# Fitting an antibody to the acidic face of a CsbD family protein

A protein surface crowded with aspartate and glutamate is expensive to cover, because each buried carboxylate needs a partner to replace the water it loses. The site studied here, on a CsbD family protein from Pelomicrobium, added a complication: arginines lay among the acids, so a positive charge could meet attraction and repulsion together.

Target sequence: MAIDILNSNWKEFRPHAKQWWGELTEDDLDEVEGRRERLIELLQQRYGRTREEAEVDVERFLVRASRFLRPNH

Starting antibody Fv: VH: EVQLVESGGGLVQPGGSLRLSCAASGFTDSTYNFHWVRQAPGKGLEWVAAIRTSSGTTYYADSVKGRFTISADTSKNTAYLQMNSLRAEDTAVYYCSRRLRFLLGLVWGQGTLVTVSS VL: DIQMTQSPSSLSASVGDRVTITCRASQDIKSNLAWYQQKPGKAPKLLIYSSNNLDSGVPSRFSGSRSGTDFTLTISSLQPEDFATYYCQQAKEYPWTFGQGTKVEIK

Co-folded model of the target and the binder:
Amino acid sequence: MAIDILNSNWKEFRPHAKQWWGELTEDDLDEVEGRRERLIELLQQRYGRTREEAEVDVERFLVRASRFLRPNH
Amino acid sequence: EVQLVESGGGLVQPGGSLRLSCAASGFTDSTYNFHWVRQAPGKGLEWVAAIRTSSGTTYYADSVKGRFTISADTSKNTAYLQMNSLRAEDTAVYYCSRRLRFLLGLVWGQGTLVTVSS
Amino acid sequence: DIQMTQSPSSLSASVGDRVTITCRASQDIKSNLAWYQQKPGKAPKLLIYSSNNLDSGVPSRFSGSRSGTDFTLTISSLQPEDFATYYCQQAKEYPWTFGQGTKVEIK
Repeated sequence: MAIDILNSNWKEFRPHAKQWWGELTEDDLDEVEGRRERLIELLQQRYGRTREEAEVDVERFLVRASRFLRPNH
Repeated sequence: EVQLVESGGGLVQPGGSLRLSCAASGFTDSTYNFHWVRQAPGKGLEWVAAIRTSSGTTYYADSVKGRFTISADTSKNTAYLQMNSLRAEDTAVYYCSRRLRFLLGLVWGQGTLVTVSS
Repeated sequence: DIQMTQSPSSLSASVGDRVTITCRASQDIKSNLAWYQQKPGKAPKLLIYSSNNLDSGVPSRFSGSRSGTDFTLTISSLQPEDFATYYCQQAKEYPWTFGQGTKVEIK
């Protein structure tokens, strides 16, 4: 089972998520709470994405955002 | 059915203090932001304060910073607004409101009147 | 802070009229705008969230649209129960700010 990078790094990812998805607010990001399913739901609602499109968007985001992380033990 | 009930409004002299309460019920999700929004007689809506119940982070309008303190008791699903150093300009109906998850709008209580007068 | 400039401040209209109310944001807020209806002595009621989504139970004669930083609330055929004051509100960032309001009155 892969480590949940989104949940584990949510505090570091939040500012990048807000910049990546300009429709999202700080309140939205609080309500995501680093949960992948919540982020997918939010993207479907705010961007009119299908579930599959939202999943692709999240994966694309994670690939890019992970380049700015330091490993967390 | 979701419900917000404000209480604690009343008449107070300038420089006085008052504490408002907002009891929330009927919400199925326990983690929500609380907001206070006020409306002076004959005037428009002015956002006053917010608290993120998940972190305790608070936000204030410039007009109330240093005088008002928002807080929440998540075990009671209740928010509070402590108002100190009240001024005549603070006279308003104070609405409690909450955001449902991922909505950009607010659900509102009925309001409680605060009158600041000599 | 983001200022919301709402116009007109009031209007007179007849039942059946098409009514248009506008808000302009001082900065780009994307679609982070809500519209509220308020009747005298009552709390505001959410009509539209995310600039163009009707809240549950709101009649389809209400609609919202966005062009850049300009937002529009339209009532396609005004009904007697629609005489009220309308507010826009940005939820992009704190402090949240409201438009000044538009009072819709019977002609």

All structures and binding effects described here were predicted by computation, and none was measured. Residues are numbered sequentially along each chain, without an antibody numbering scheme.

In the starting model, heavy-chain R52, R99 and R101 formed salt bridges with the target's helical acids, and heavy-chain F102 and L104 packed around target L42 and R46, respectively. The light chain met a target loop at E23 and T25. This design was the first parent sequence, and each variant was compared with the parent of its time.

## Variant 1

Heavy-chain L to E at position 100, with light-chain S to R at position 31, was strongly disfavored by the calculation. No reliable pose emerged. S31 had hydrogen-bonded to target E23, whereas L100 had no steady contact. Arginine may have been too long for that close approach, or the added glutamate may have been repelled by the acidic site.

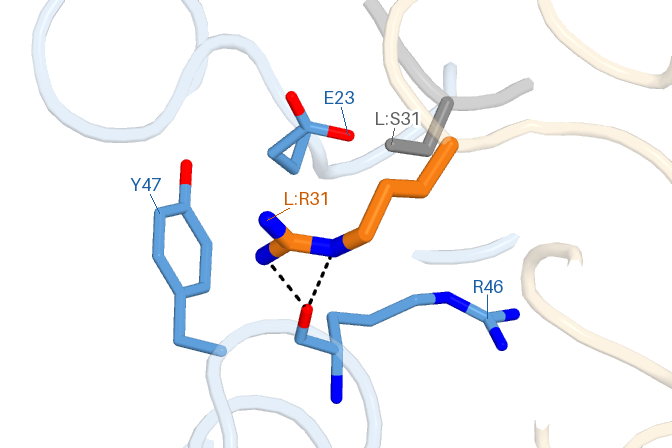
Light-chain S to R at position 31 near target E23, R46 and Y47, with the old side chain gray, the new one orange and target residues blue, as in all close-ups. Dashes in these pictures mark polar contacts in a single prediction; the discussion ignores those that don't recur across predictions.

## Variant 2

The calculation disfavored heavy-chain R to E at position 101 combined with light-chain K to H at position 30. R101 had bridged to target E41 and packed against E31 and R38, but glutamate held no steady contact. H30 still lay against target E23 and also reached G22, so the charge reversal seemed the likelier cause.

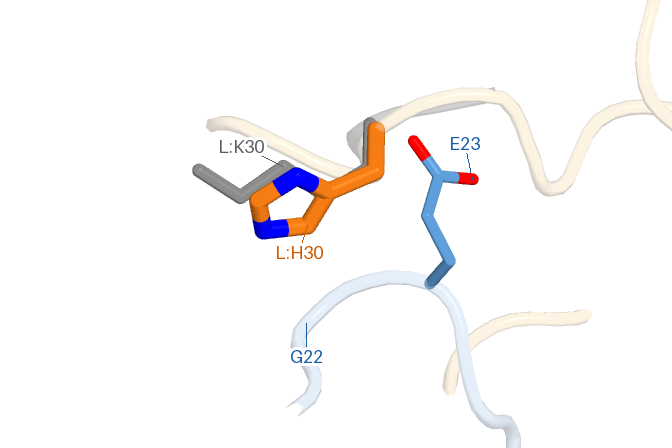
Light-chain K to H at position 30, beside target G22 and E23.

## Variant 3

Heavy-chain L to F at position 100 and R to Y at position 101, plus light-chain Y to T at position 94, were disfavored. The complex could not be modelled with confidence. Tyrosine could not replace R101's salt bridge to target E41, and threonine was probably too short to copy Y94's hydrogen bond to target D27.

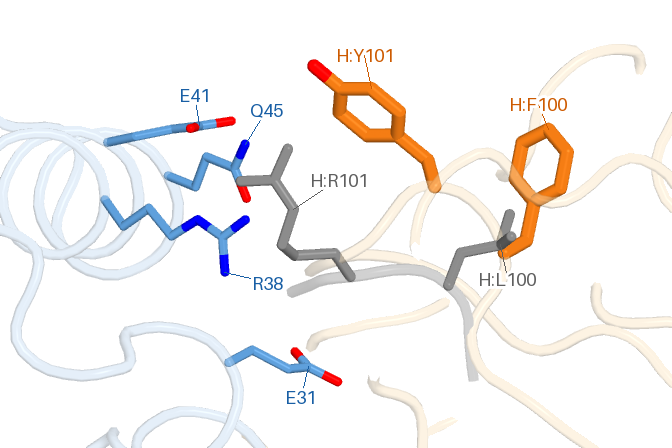
Heavy-chain L to F at position 100 and R to Y at position 101, laid onto the parent pose near target E31, R38, E41 and Q45.

## Variant 4

Next came heavy-chain R to Q at position 101 and L to V at position 104, with light-chain A to V at position 91, a set the calculation disfavored. Its placement was uncertain. Glutamine offered hydrogen bonding without charge, and valine had less reach than L104, which had rested on target R46. Either loss could have mattered.

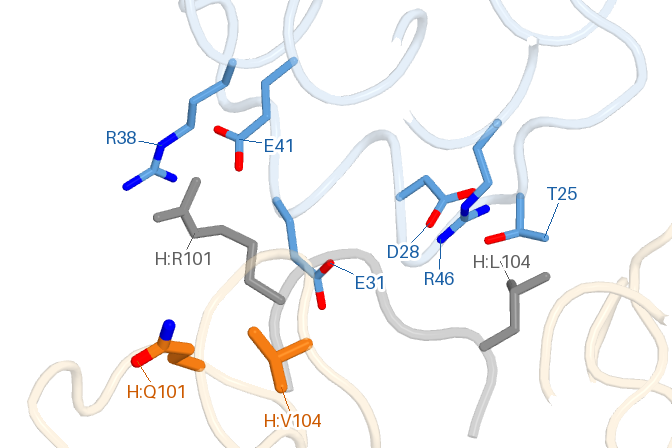
Heavy-chain R to Q at position 101 and L to V at position 104, laid onto the parent pose near target D28, E31, R38, E41 and R46.

## Variant 5

Heavy-chain R to H at position 99, together with light-chain N to D at position 32 and A to N at position 91, was disfavored. No dependable pose was found. R99 had paired with target D28 and E31, a role poorly suited to a mostly neutral histidine. N32 had hydrogen-bonded to the backbone of target E23, and aspartate put a negative charge near that acid.

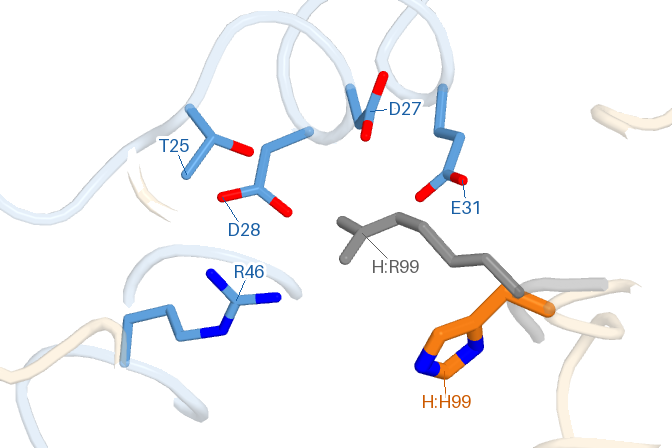
Heavy-chain R to H at position 99, laid onto the parent pose near target D27, D28, E31 and R46.

## Variant 6

Combining heavy-chain D to L at position 29 with light-chain A to S at position 91 and Y to V at position 94 was heavily disfavored. The model did not settle on a pose. D29 and A91 had only grazed the target, so the clearest sacrifice was Y94, whose hydrogen bond to target D27 valine could not supply.

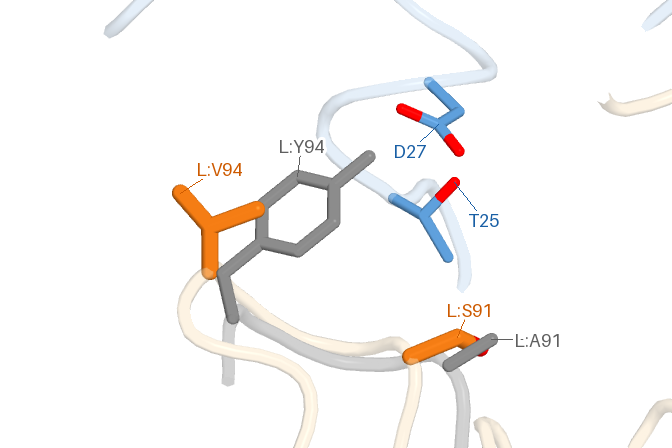
Light-chain Y to V at position 94 and A to S at position 91, near target T25 and D27.

## Variant 7

Light-chain N to S at position 52 and A to L at position 91 were favored by the calculation, and this variant became the parent sequence. The contacts did not explain why. Position 52 stayed clear of the target, leucine only brushed target T25 as alanine had, and light-chain S31 even lost its side-chain hydrogen bond to target E23.

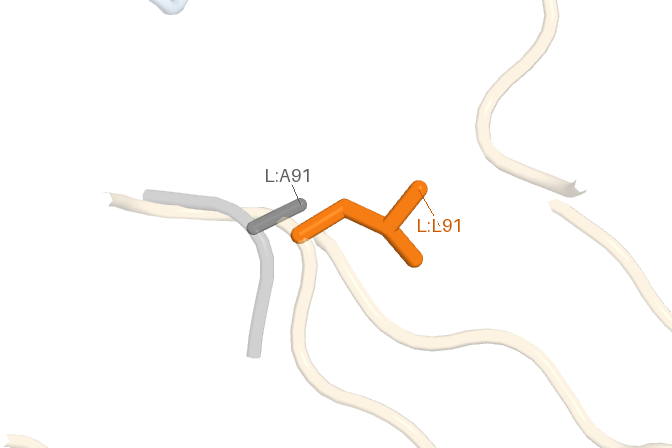
Light-chain A to L at position 91, with no target residue close enough to draw.

## Variant 8

Heavy-chain L to I at position 104, with light-chain S to W at position 31 and L to F at position 91, was strongly disfavored. It yielded no trustworthy pose. The backbone of S31 had hydrogen-bonded to target E23, an approach that tryptophan might have obstructed. Isoleucine also altered the shape facing target R46.

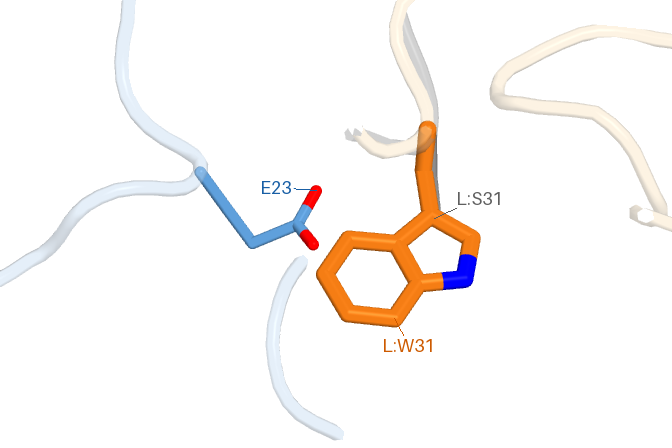
Light-chain S to W at position 31, laid onto the parent pose beside target E23.

## Variant 9

The calculation strongly disfavored heavy-chain N to S at position 33 paired with heavy-chain L to S at position 104. S33 hydrogen-bonded to target D27, which N33 had hardly reached in this parent. However, S104 gave up the contact with target R46, and heavy-chain R101 stopped packing against E31 and R38. Losing the leucine plausibly loosened the third heavy-chain loop.

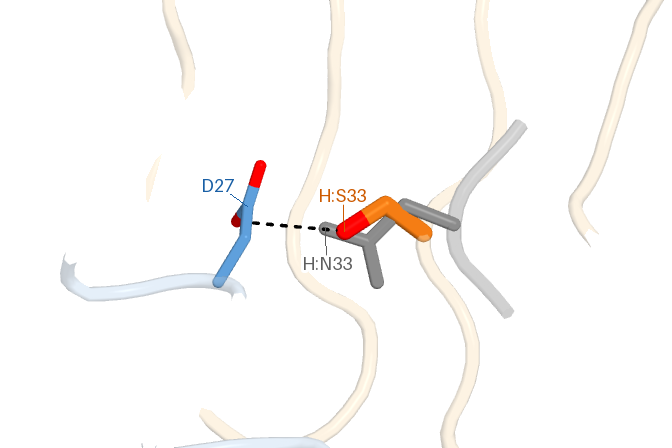
Heavy-chain N to S at position 33, beside target D27.

## Variant 10

Heavy-chain D to G at position 29 and light-chain S to F at position 31 were disfavored by a wide margin. The pose was unresolved. In this parent, D29 had formed a salt bridge with target R38, which glycine could not do. Phenylalanine also placed a bulky group where S31 had approached target E23.

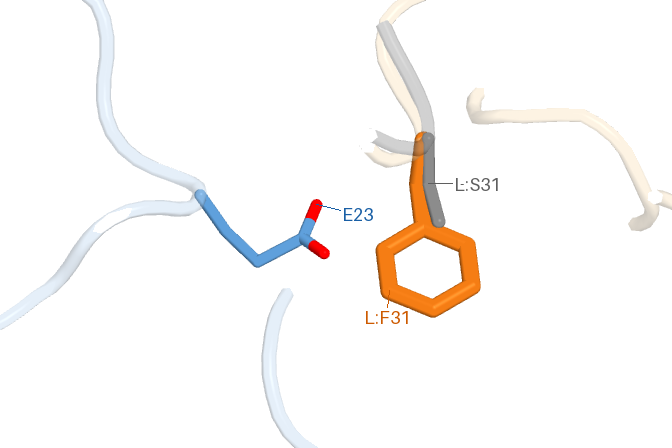
Light-chain S to F at position 31, laid onto the parent pose beside target E23.

## Variant 11

Heavy-chain L to Y at position 104, with light-chain S to N at position 50, was sharply disfavored. Despite its size, tyrosine made no steady contact, and nearby heavy-chain F102 lost its backbone hydrogen bond to target R46. N50 merely skimmed target Q45. Position 104 appeared to depend on shape more than bulk.

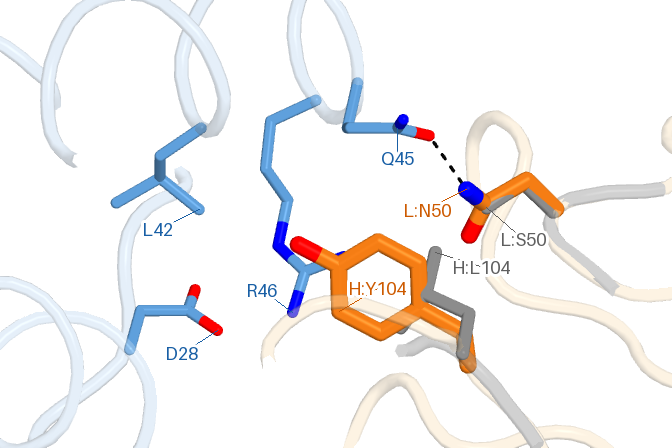
Light-chain S to N at position 50 and heavy-chain L to Y at position 104 near target D28, L42, Q45 and R46, with the parent laid onto the new pose.

## Variant 12

Heavy-chain T to P at position 53, plus light-chain K to Y at position 30 and S to A at position 51, was favored and became the parent sequence. Y30 covered target G22 and E23 as lysine had, perhaps helped by a flat ring lying against glycine. P53 and A51 made no steady contact. The pose shifted, with heavy-chain R52 losing its salt bridges to target D27 and D30 while gaining a hydrogen bond to the D30 backbone. No single mutation could be credited.

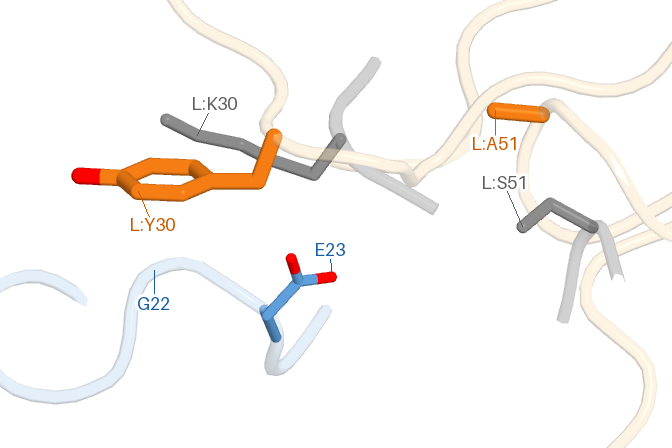
Light-chain K to Y at position 30 and S to A at position 51, with target G22 and E23.

## Variant 13

Heavy-chain Y to W at position 32 and F to E at position 102, with light-chain N to R at position 32, were strongly disfavored. W32 lost tyrosine's hydrogen bond to target D28. Glutamate abandoned F102's packing on target L42 and scarcely reached Q45. Light-chain R32 gained a salt bridge to target E23 but also sat near R46, illustrating how one charge could meet both signs here.

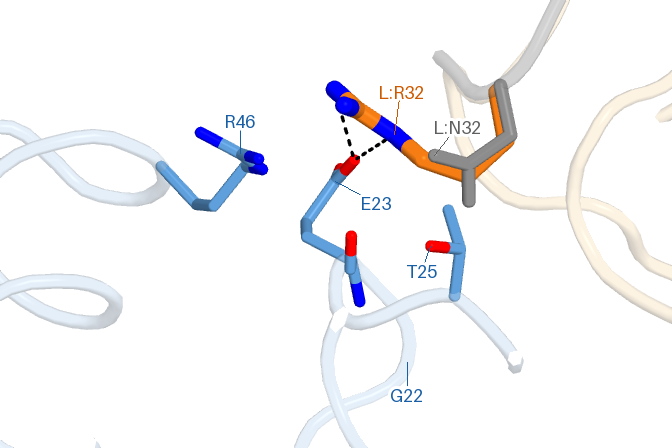
Light-chain N to R at position 32, among target G22, E23, T25 and R46.

## Variant 14

The calculation favored heavy-chain N to S at position 33 and L to R at position 100, together with light-chain D to E at position 55. All were carried into the parent sequence. S33 kept asparagine's hydrogen bond to target D27, though not the one to D30, and heavy-chain R52 regained its D27 salt bridge. Neither R100 nor E55 made steady contact, although R100 may have added long-range attraction. The return of S33 suggested that S104 had been the liability in variant 9.

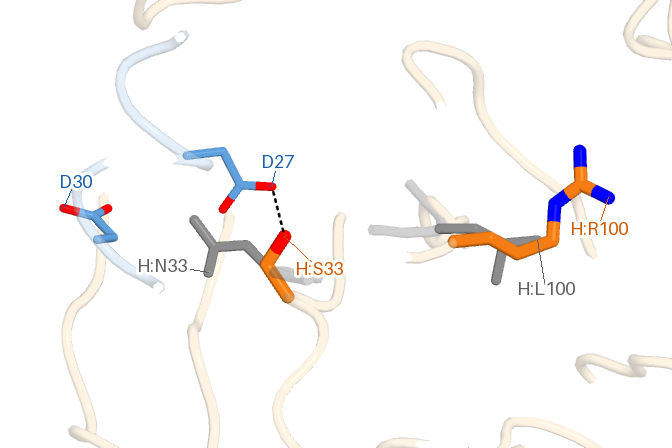
Heavy-chain N to S at position 33 and L to R at position 100, with target D27 and D30.

## Variant 15

Heavy-chain L to I at position 104, with light-chain Y to I at position 30 and L to Y at position 91, was heavily disfavored. I30 preserved the contacts with target G22 and E23, and Y91 packed against T25. Yet I104 barely reached target R46, where leucine had spanned T25 and R46, and heavy-chain D29 and R101 lost salt bridges. Branching nearer the backbone may have spoiled the fit.

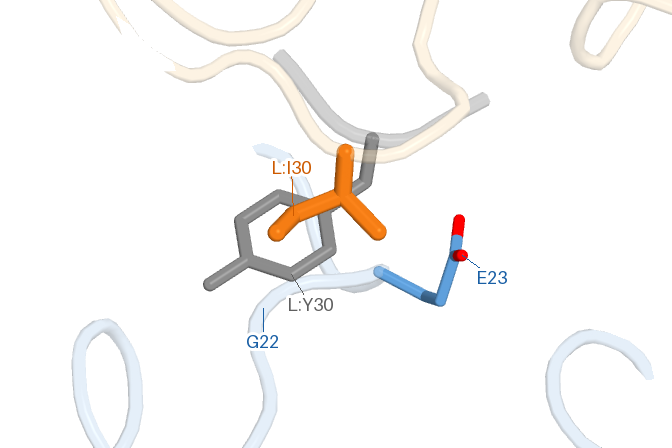
Light-chain Y to I at position 30, beside target G22 and E23.

## Variant 16

Heavy-chain S to K at position 54 and L to S at position 104 were strongly disfavored by the calculation. K54 formed a new salt bridge with target E33, but S104 left T25 and R46, and the pose shifted. An ion pair at the rim apparently could not repay the lost packing.

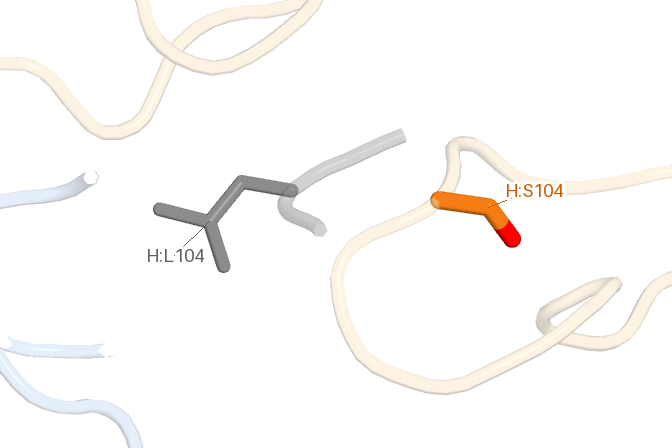
Heavy-chain L to S at position 104, with the parent laid onto the new pose and no target residue close enough to draw.

## Variant 17

The calculation disfavored heavy-chain R to K at position 52 with heavy-chain R to L at position 101. Lysine paired with target E31 but lost arginine's grip on both the side chain and backbone of D27. L101 touched E31 without replacing the salt bridges to E31 and E41. Arginine's broad, charged tip probably suited both places better.

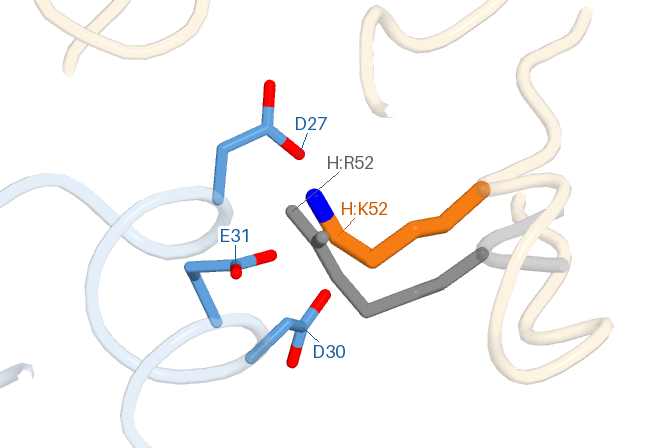
Heavy-chain R to K at position 52, near target D27, D30 and E31.

## Variant 18

Heavy-chain Y to Q at position 59 and R to Q at position 99, with light-chain Y to F at position 94, were disfavored by a large margin. No convincing pose resulted. The mutations removed Y59's ring from target D30, R99's charge from D27 and D28, and Y94's hydroxyl from D27, probably leaving those acids short of partners.

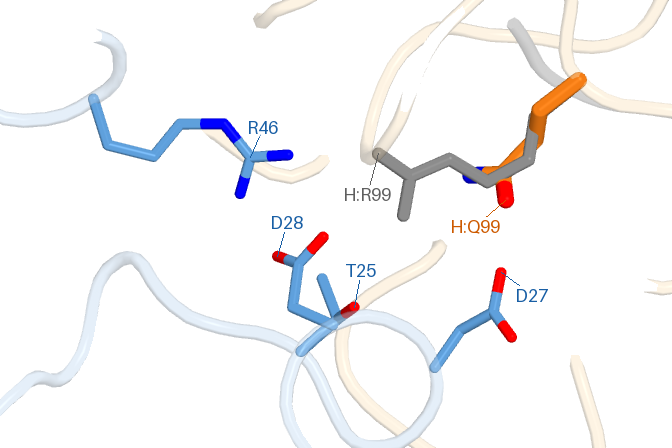
Heavy-chain R to Q at position 99, laid onto the parent pose near target T25, D27, D28 and R46.

## The resulting design

Variant 14 was the best overall. The calculation strongly favored it over the starting design and modelled its interface with confidence. It carried heavy-chain S33, P53 and R100, and light-chain Y30, A51, S52, E55 and L91.

Final sequence: VH: EVQLVESGGGLVQPGGSLRLSCAASGFTDSTYSFHWVRQAPGKGLEWVAAIRPSSGTTYYADSVKGRFTISADTSKNTAYLQMNSLRAEDTAVYYCSRRRRFLLGLVWGQGTLVTVSS VL: DIQMTQSPSSLSASVGDRVTITCRASQDIYSNLAWYQQKPGKAPKLLIYSASNLESGVPSRFSGSRSGTDFTLTISSLQPEDFATYYCQQLKEYPWTFGQGTKVEIK

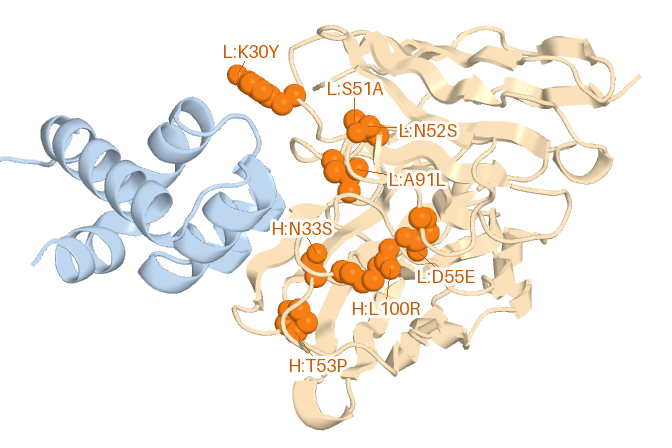
The final complex, with the target pale blue, the antibody pale orange and side chains that differ from the start shown as orange spheres.

## What the predictions favored at this site

Because mutations always came in groups, these preferences were inferred from patterns. The predictions favored arginines at heavy-chain 52, 99 and 101, facing target D27, D28, E31 and E41. Hydroxyls at heavy-chain S33 and Y59 and light-chain Y94 supplied hydrogen bonds to target D27 and D30, while heavy-chain D29 and light-chain E93 paired with target R38 and K18, respectively.

Nonpolar fit appeared to matter too. Heavy-chain F102 covered target L42, and every variant that replaced heavy-chain L104, beside target T25 and R46, was disfavored. Along the target's G22 to T25 loop, the preferred design placed light-chain Y30 next to compact, polar S31 and N32.

The predictions argued against neutralizing the central arginines, putting bulk at light-chain 31, or trading packing for an extra salt bridge. The favored variants kept the main anchors and mostly changed residues with little or no direct contact.